# Designing a minibinder against NusB

The target is the bacterial transcription antitermination protein NusB.

Target sequence: MATTQKPSAKARRSAARLAAVQALYQLEQSGTPLDKVIAEFVHHRFGEEVEGEAMVEPDAPLFGDIVRGTRVRSEEVDALVTGALDSQFSLARLDLLLRCVMQAGAWELLANLHVPAPIVISEYVNVTRAFFGGKEPAMVNAVLDRIARERRPDEPRAG

Starting minibinder: MKEKLKELIQKAIQDVVKLAKKGDKKELKKVLKKDFKEIKKELEKEGNPPLLEQVERNEKLLFKFPFFSEDGYQVIINIFSDLLR

A model of the two together, with the target as the first chain:
């Protein structure tokens, strides 16, 4: 059993990113208003046990910022993702969950300037690995890296 | 897609519809776990790795942060319905 079960601010932020992707997925699959989806996650989902394991409680402010920001600025976010995709792909034909990951990551690169781009990219690649075992994590890495180069050209490069 | 797999997926949809109307979130969670187990077992027998991977992904999506409100039930219905196409 790993000793990383103790909740940290970093773990809570990582959980918020995972939760945000799930909330964005729910928004696309339902007609529910944005604020109702956010409230449902915060009031009914955070802190619940999943698959017999205690969940790290997500950072609720970060969760809300990602979900709301991604949806409110969806035209700008979608343009960034579309521009970063290889020409053989389109936003509409991506797996919906994969699209939600890319959209959330793009928003965070665009708006959450206090977090270094390599950290944002690594976080959404990790979210992708929770759901995909193929080449999808590498695709997310490539797309978000291109967005970071476009929107953060003066940020120092990091490994 | 073989008829038994279709029947299992359709059963999962009916389970969600029935239990969502009752609002029994704990029972729905238990029933869905059983439904996924049966669907995965049948997919392993048929030997359809791409569809099995999709079902496993859907299971992770639902059970890492379960959707147990009115709106979440529709997401679950849509996930299973998409498998029938």
């Amino acid at each position: 059993m790993a000793t990383t079960q103790k909740p940290s601010a970093k773990a809570r932020r990582s959980a918020a990113r995972l939760a945000a992707v799930q909330a964005l997925y729910q928004l696309e699959q339902s007609g529910t208003p944005l604020d109702k989806v956010i409230a449902e996650f915060v009031h009914h989902r955070f802190g619940e046990e999943v698959e017999g394991e205690a969940m790290v409680e997500p950072d609720a402010p970060l969760f809300g910022d990602i979900v709301r920001g991604t949806r409110v600025r969806s035209e700008e976010v979608d343009a960034l993702v579309t521009g970063a995709l290889d020409s053989q792909f389109s936003l509409a034909r991506l797996d919906l969950l994969l699209r939600c990951v890319m959209q959330a990551g793009a928003w965070e690169l665009l708006a959450n300037l206090h977090v270094p781009a390599p950290i944002v990219i690594s976080e959404y690649v990790n979210v992708t690995r929770a759901f995909f075992g193929g080449k999808e994590p590498a695709m997310v890495n490539a797309v978000l890296d291109r967005i970071a180069r476009e929107r953060r050209p003066d940020e120092p490069r990091a490994g | 897609m073989k008829e038994k797999l279709k029947e299992l997926i359709q059963k999962a949809i009916q389970d969600v519809v029935k239990l969502a109307k009752k609002g029994d979130k704990k029972e729905l969670k238990k029933v869905l776990k059983k439904d996924f187990k049966e669907i995965k077992k049948e997919l392993e027998k048929e030997g359809n790795p791409p569809l099995l991977e999709q079902v496993e992904r859907n299971e992770k999506l639902l059970f890492k942060f379960p959707f147990f409100s009115e709106d979440g039930y529709q997401v679950i219905i849509n996930i299973f319905s998409d498998l029938l196409r």

All structures and changes in binding described here were computed, and none was measured.

## Round 1: F65V

With F65V, the prediction was essentially unchanged. In a binder loop, F65 had rested against the target's L18, A19, Q22, F46, M55 and P58. The smaller valine reached only L18, Q22 and F41, but binder K64 picked up target A130, and binder G72 formed a backbone hydrogen bond to target E40. These gains may have offset the lost ring. The starting design remained the reference, the design to beat.

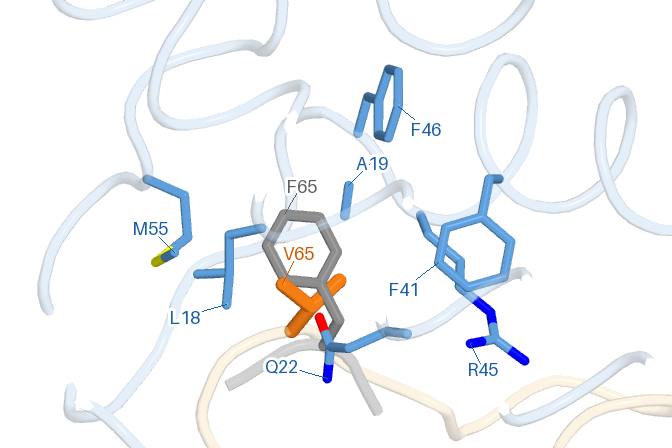
F65V beside target L18, Q22, F46 and M55, with the old side chain in gray, the new one in orange and target residues in blue. In every panel, a dashed line is a polar contact in that particular model; the text goes by what most predictions agree on, which may be fewer bonds.

## Round 2: K60W

K60W was predicted to bind worse and was dropped. The lysine, in the binder's third helix, had lain against target F131. Tryptophan might seem a natural partner for an aromatic ring, but the variant could not be placed reliably on the target, so its contacts offer no explanation.

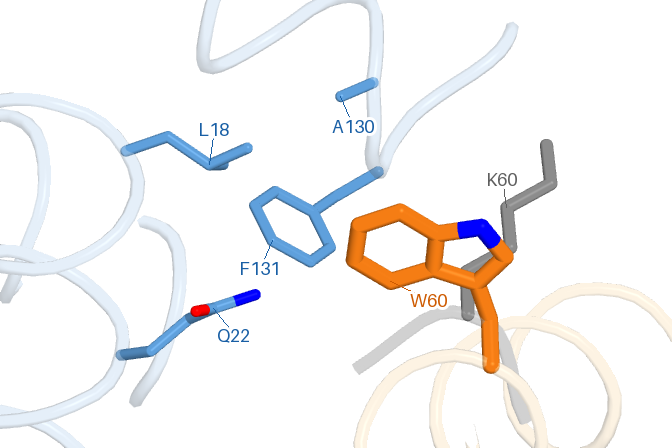
K60W with target L18, Q22, A130 and F131.

## Round 3: F67Q

F67Q came out about level with the reference and was not kept. The loop phenylalanine had leaned on target R45, which glutamine only grazed. Binder F65 also lost target A19 and P58, and binder V75 lost target Y25. At this stage, the design apparently did not depend on a ring at 67.

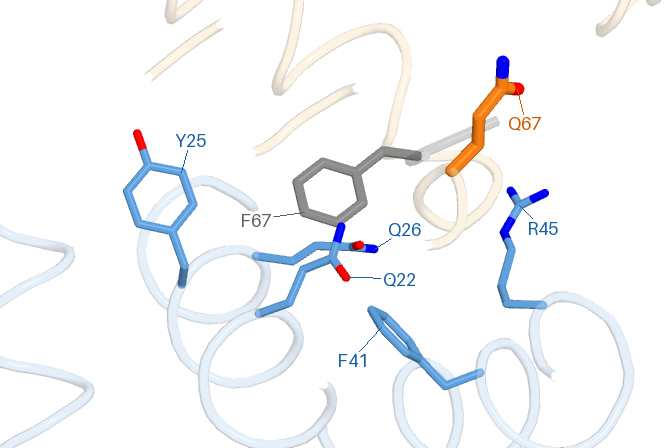
F67Q near target Q22, Q26 and R45.

## Round 4: I79L

The calculation had no real preference between I79L and the reference, so isoleucine stayed. Both side chains, in the binder's fourth helix, sat against target Y25, suggesting that either hydrophobic shape can cover that ring. Binder F65 and F67 lost touch with target L18 and R45, respectively, at no evident cost.

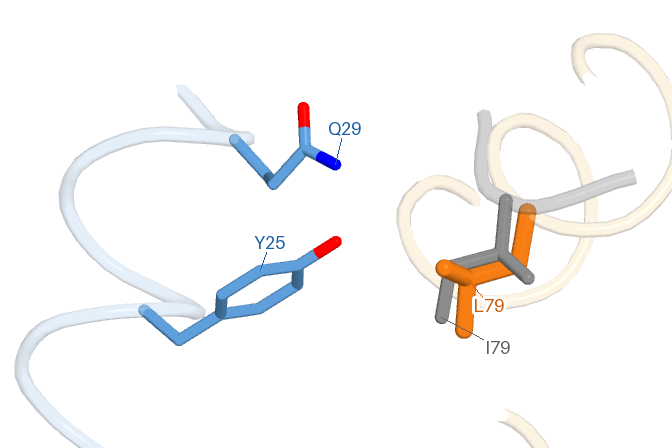
I79L alongside target Y25 and Q29.

## Round 5: L61H

L61H was disfavored by the calculation and set aside. From the third helix, L61 had nestled against target Q22 and Y25 while its backbone hydrogen-bonded to Q22. The histidine variant gave no trustworthy model of the complex. A polar ring may be a poor replacement for leucine here, though that remains an inference.

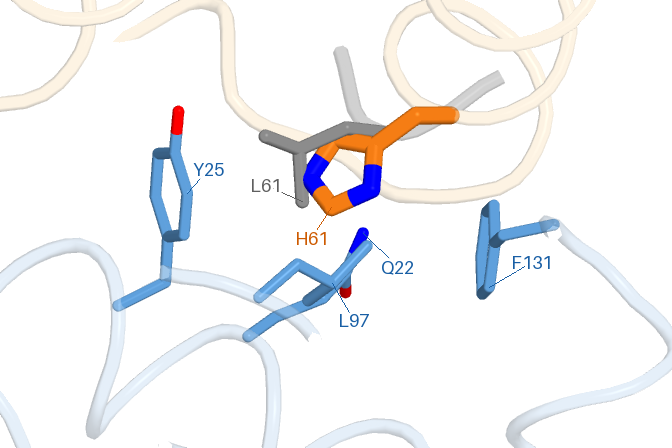
L61H among target Q22, Y25, L97 and F131.

## Round 6: Q74E

Q74E was predicted to boost binding and became the new reference. The glutamine, in the fourth helix, had made no consistent contact with NusB, and glutamate just brushed the target's S30 and G31. The substitution added a negative charge with little change in size, but such faint contacts do not explain the gain.

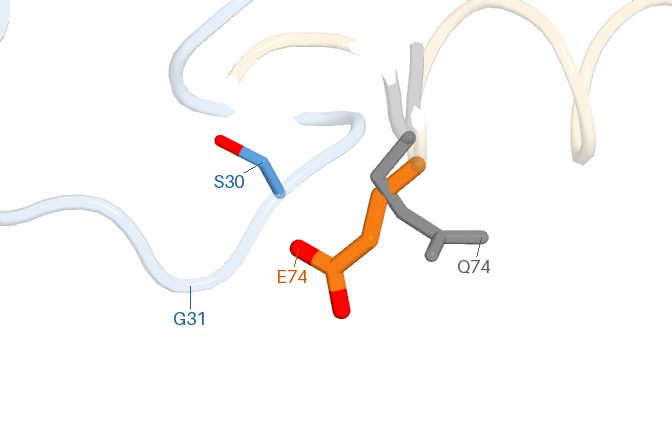
Q74E next to target S30 and G31.

## Round 7: S69G

S69G left predicted binding about where it was, and serine was retained. In this reference, the binder's loop serine touched target E40 without the hydrogen bond seen in the starting model. Glycine gave up the contact, which seems to have been worth little in that arrangement.

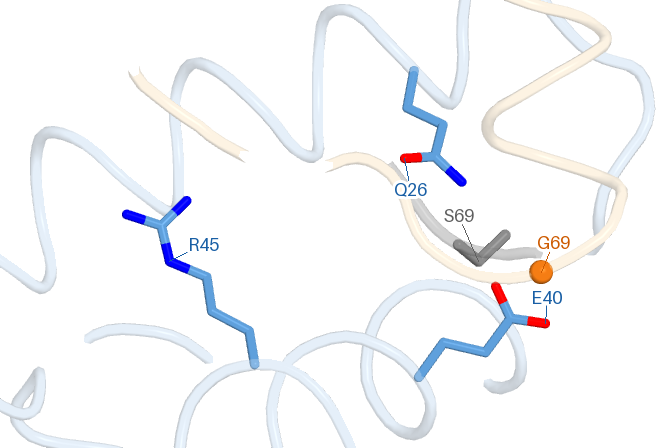
S69G near target Q26, E40 and R45.

## Round 8: E74A

E74A came out behind in the prediction, so glutamate stayed. Alanine lost the light contact with target S30 and G31. Since both glutamine and alanine fared worse than glutamate, the negative charge may be what counts, although no salt bridge to the target appeared.

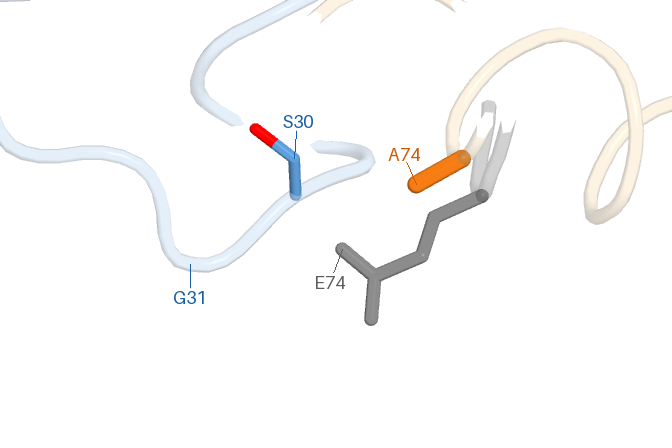
E74A with target S30 and G31.

## Round 9: K64F

K64F was predicted to bind far better and took over as the reference, with E74 still in place. The loop lysine had only skimmed target V50. Phenylalanine settled against the target's L18, M55, A130 and F131, a hydrophobic patch that suits an aromatic ring much more than a charged side chain.

Elsewhere, K29 in the binder's second helix came to lie against target E48, forming a salt bridge with it and a hydrogen bond to the backbone of target E49. Covering the patch probably drove the gain, perhaps helped by these polar contacts.

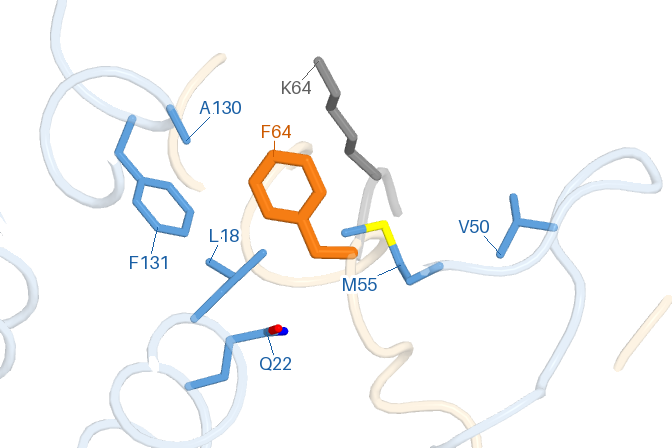
K64F amid target L18, V50, M55, A130 and F131.

## Round 10: F68N

F68N was strongly disfavored by the calculation and was discarded. The loop phenylalanine had made only glancing contact with target E48, whereas asparagine met target H44 and hydrogen-bonded to its backbone. Binder K33 gained target V50, and binder F65 a backbone hydrogen bond to target R45.

However, binder K29 no longer lay against target E48, and binder L61 and F67 lost target F131 and Q22, respectively. The ring may help shape the binder's loop, a role that new hydrogen bonds would not replace.

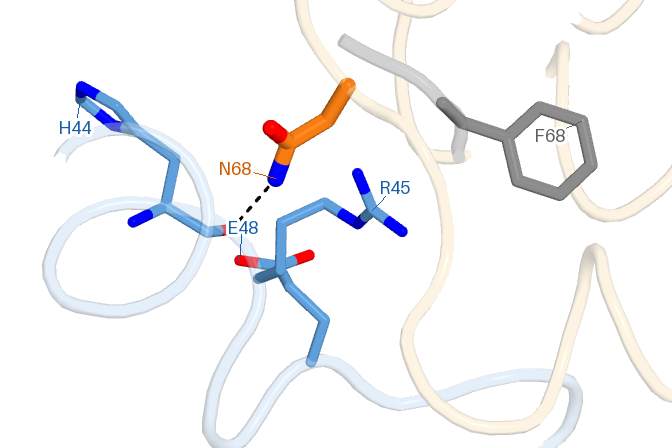
F68N beside target H44, R45 and E48.

## Round 11: I77K

The I77K variant was expected to be a weaker binder and went no further. Neither residue at this fourth-helix position had lasting contact with NusB, so the interface does not explain the result. Isoleucine may support the binder's own fold in a way that lysine cannot.

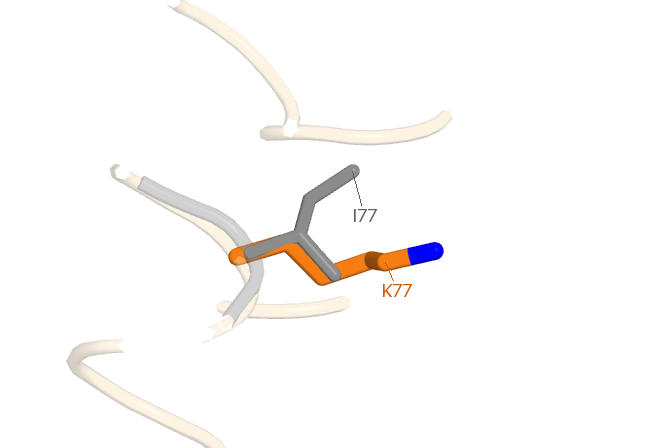
I77K, with no target residue close enough to be drawn.

## Round 12: E70D

E70D was predicted to diminish binding and was rejected. In the fourth helix, glutamate had just reached target E40, and the shorter aspartate did not, while binder K25 gained a salt bridge with target E48. Those changes do not account for the decline. Aspartate's generally lower tendency to form helices is one possible cause.

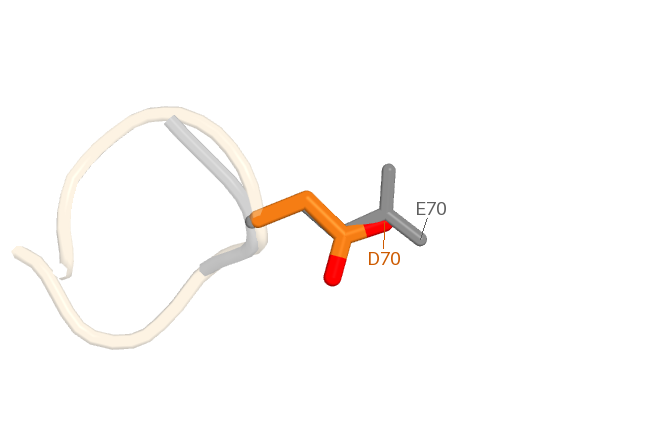
E70D, with no target residue near enough to be shown.

## Round 13: V75I

V75I came out far behind in the prediction, and valine was kept. Both residues, in the fourth helix, rested against the target's Y25, Q26 and Q29. Although binder K33 gained target E51, binder L61 lost its packing against target Q22, and binder D71 and E74 drew away from target K36 and S30, respectively. The site may be so snug that an extra carbon displaces the surrounding interface.

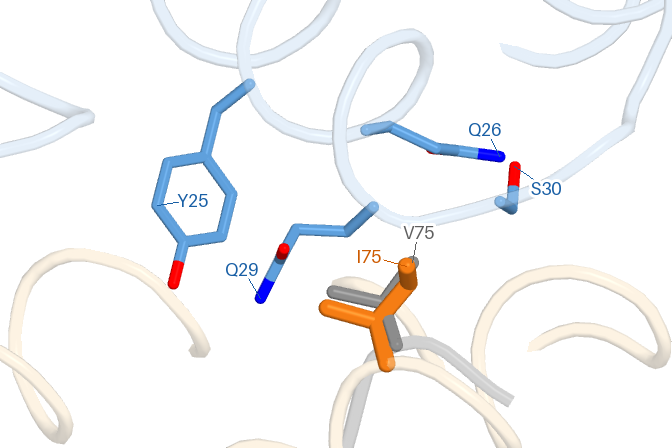
V75I against target Y25, Q26, Q29 and S30.

## Round 14: S69A

S69A was predicted to bind much worse and was not adopted. In the current reference, serine hydrogen-bonded to target E40. Alanine still touched E40 but had no hydroxyl to offer, and binder K29 lost its contacts with target E48 and E49.

Glycine had been tolerated in round 7, when the reference lacked this hydrogen bond. The hydroxyl may matter only once it is positioned to bond, or glycine may allow a loop shape that alanine does not.

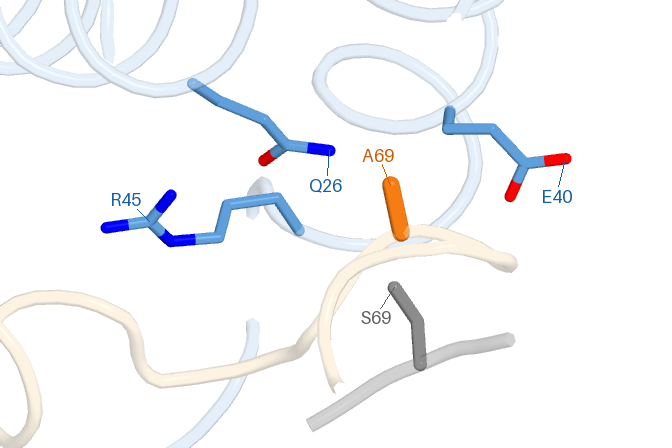
S69A with target Q26, E40 and R45.

## Round 15: F67K

The calculation strongly disfavored F67K, leaving the reference unchanged. By now, binder F67 lay against target Q22 and Q26 as well as R45. No dependable binding arrangement emerged for lysine. A positive charge next to R45 could be repulsive, which would fit the earlier tolerance of neutral glutamine, but the ring may also have grown more important since round 3.

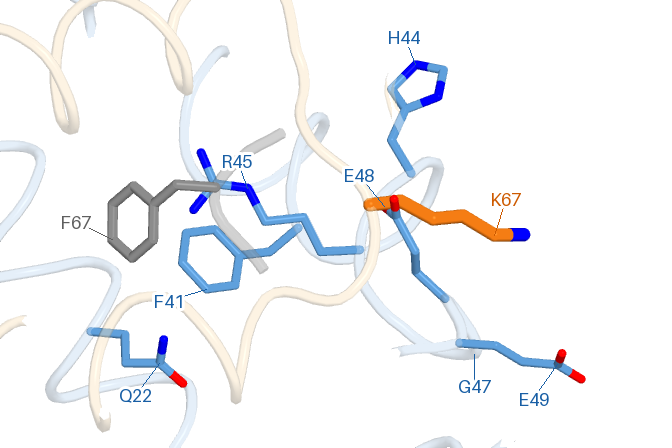
F67K, laid onto the earlier design's pose, near target Q22, F41, R45 and E48.

## Round 16: G72S

G72S was expected to be a much weaker binder and was abandoned. Glycine and serine, in the fourth helix, both lightly touched target Q26, E40 and R45. Binder K33 gained a salt bridge with target E51, but binder K29 lost its own with target E48, and binder F63 left target V50. Even a small side chain may shift the fit here, though the local contacts showed no change.

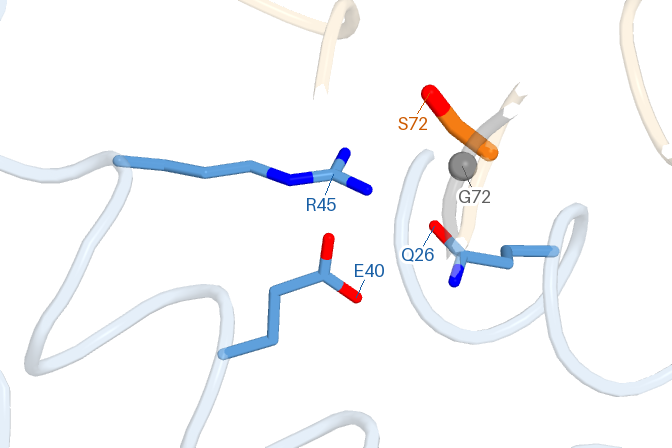
G72S facing target Q26, E40 and R45.

## Round 17: D82R

D82R was predicted to diminish binding sharply, so aspartate remained. Near the end of the fourth helix, it had hydrogen-bonded to target Q29, which arginine scarcely reached. Packing was also lost between binder K29, F63 and S69 and target E48, V50 and E40, respectively. The short carboxylate probably helps pin this helix, although the charge reversal could contribute too.

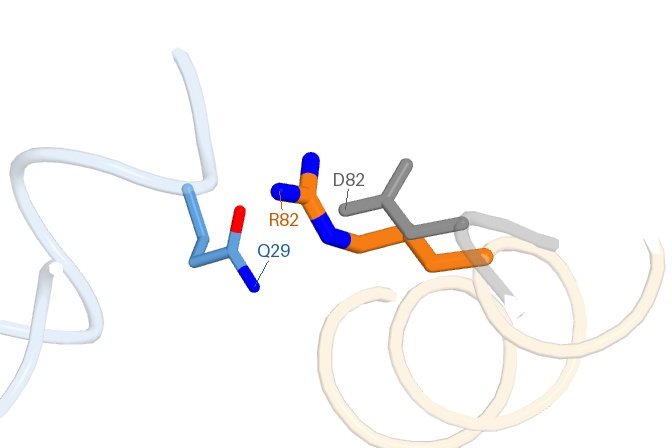
D82R beside target Q29.

## Round 18: F65Y

F65Y made no appreciable difference to the prediction and was not carried forward. Tyrosine preserved the phenylalanine's contacts with target L18, A19, Q22, F41, F46, M55 and P58, and added a hydrogen bond to the backbone of target V56. Binder K25 gained a salt bridge with target E48, while binder K29 and F63 lost packing against target E48 and V50. The gains and losses may have cancelled out.

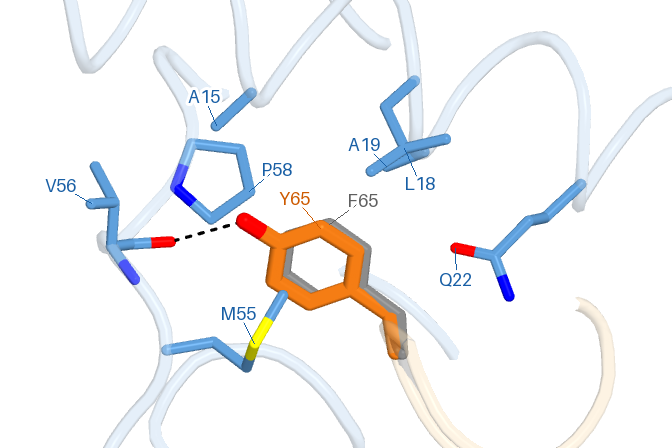
F65Y among target L18, A19, Q22, M55, V56 and P58.

## The final design

The best design combined Q74E and K64F. It was predicted to bind far better than the starting minibinder, and its interface was modelled with confidence.

Final sequence: MKEKLKELIQKAIQDVVKLAKKGDKKELKKVLKKDFKEIKKELEKEGNPPLLEQVERNEKLLFFFPFFSEDGYEVIINIFSDLLR

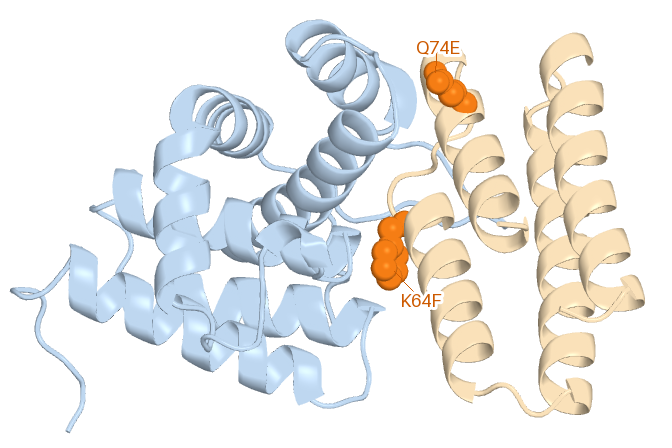
The final complex, with the target in pale blue, the binder in pale orange and the side chains that differ from the start as orange spheres.

## What NusB wants from a binder

The predictions favor a hydrophobic center, above all phenylalanine at binder position 64 over the target's L18, M55, A130 and F131. Next to it, binder 65 covered a broad surface but tolerated valine and tyrosine. Target Y25 was best served by leucine at binder 61, valine at 75, and either isoleucine or leucine at 79. The calculations also favor keeping binder K60 against target F131 and binder F67 against target R45.

Around that center, they favor specific polar side chains on the binder: serine at 69 for target E40, aspartate at 82 for target Q29, and glutamate at 74 near target S30. Binder K29 and R57 formed salt bridges with target E48 and D95, respectively, though neither was substituted to test its worth.

The predictions argue against extra bulk at binder 60, 72 and 75, histidine at 61, and positive charge at 67, 77 and 82. They also favor leaving binder F68 and E70 alone, despite how little either touched the target. A new hydrogen bond or salt bridge was never enough by itself to guarantee a predicted gain, and the largest setbacks usually came with contacts lost elsewhere in the interface.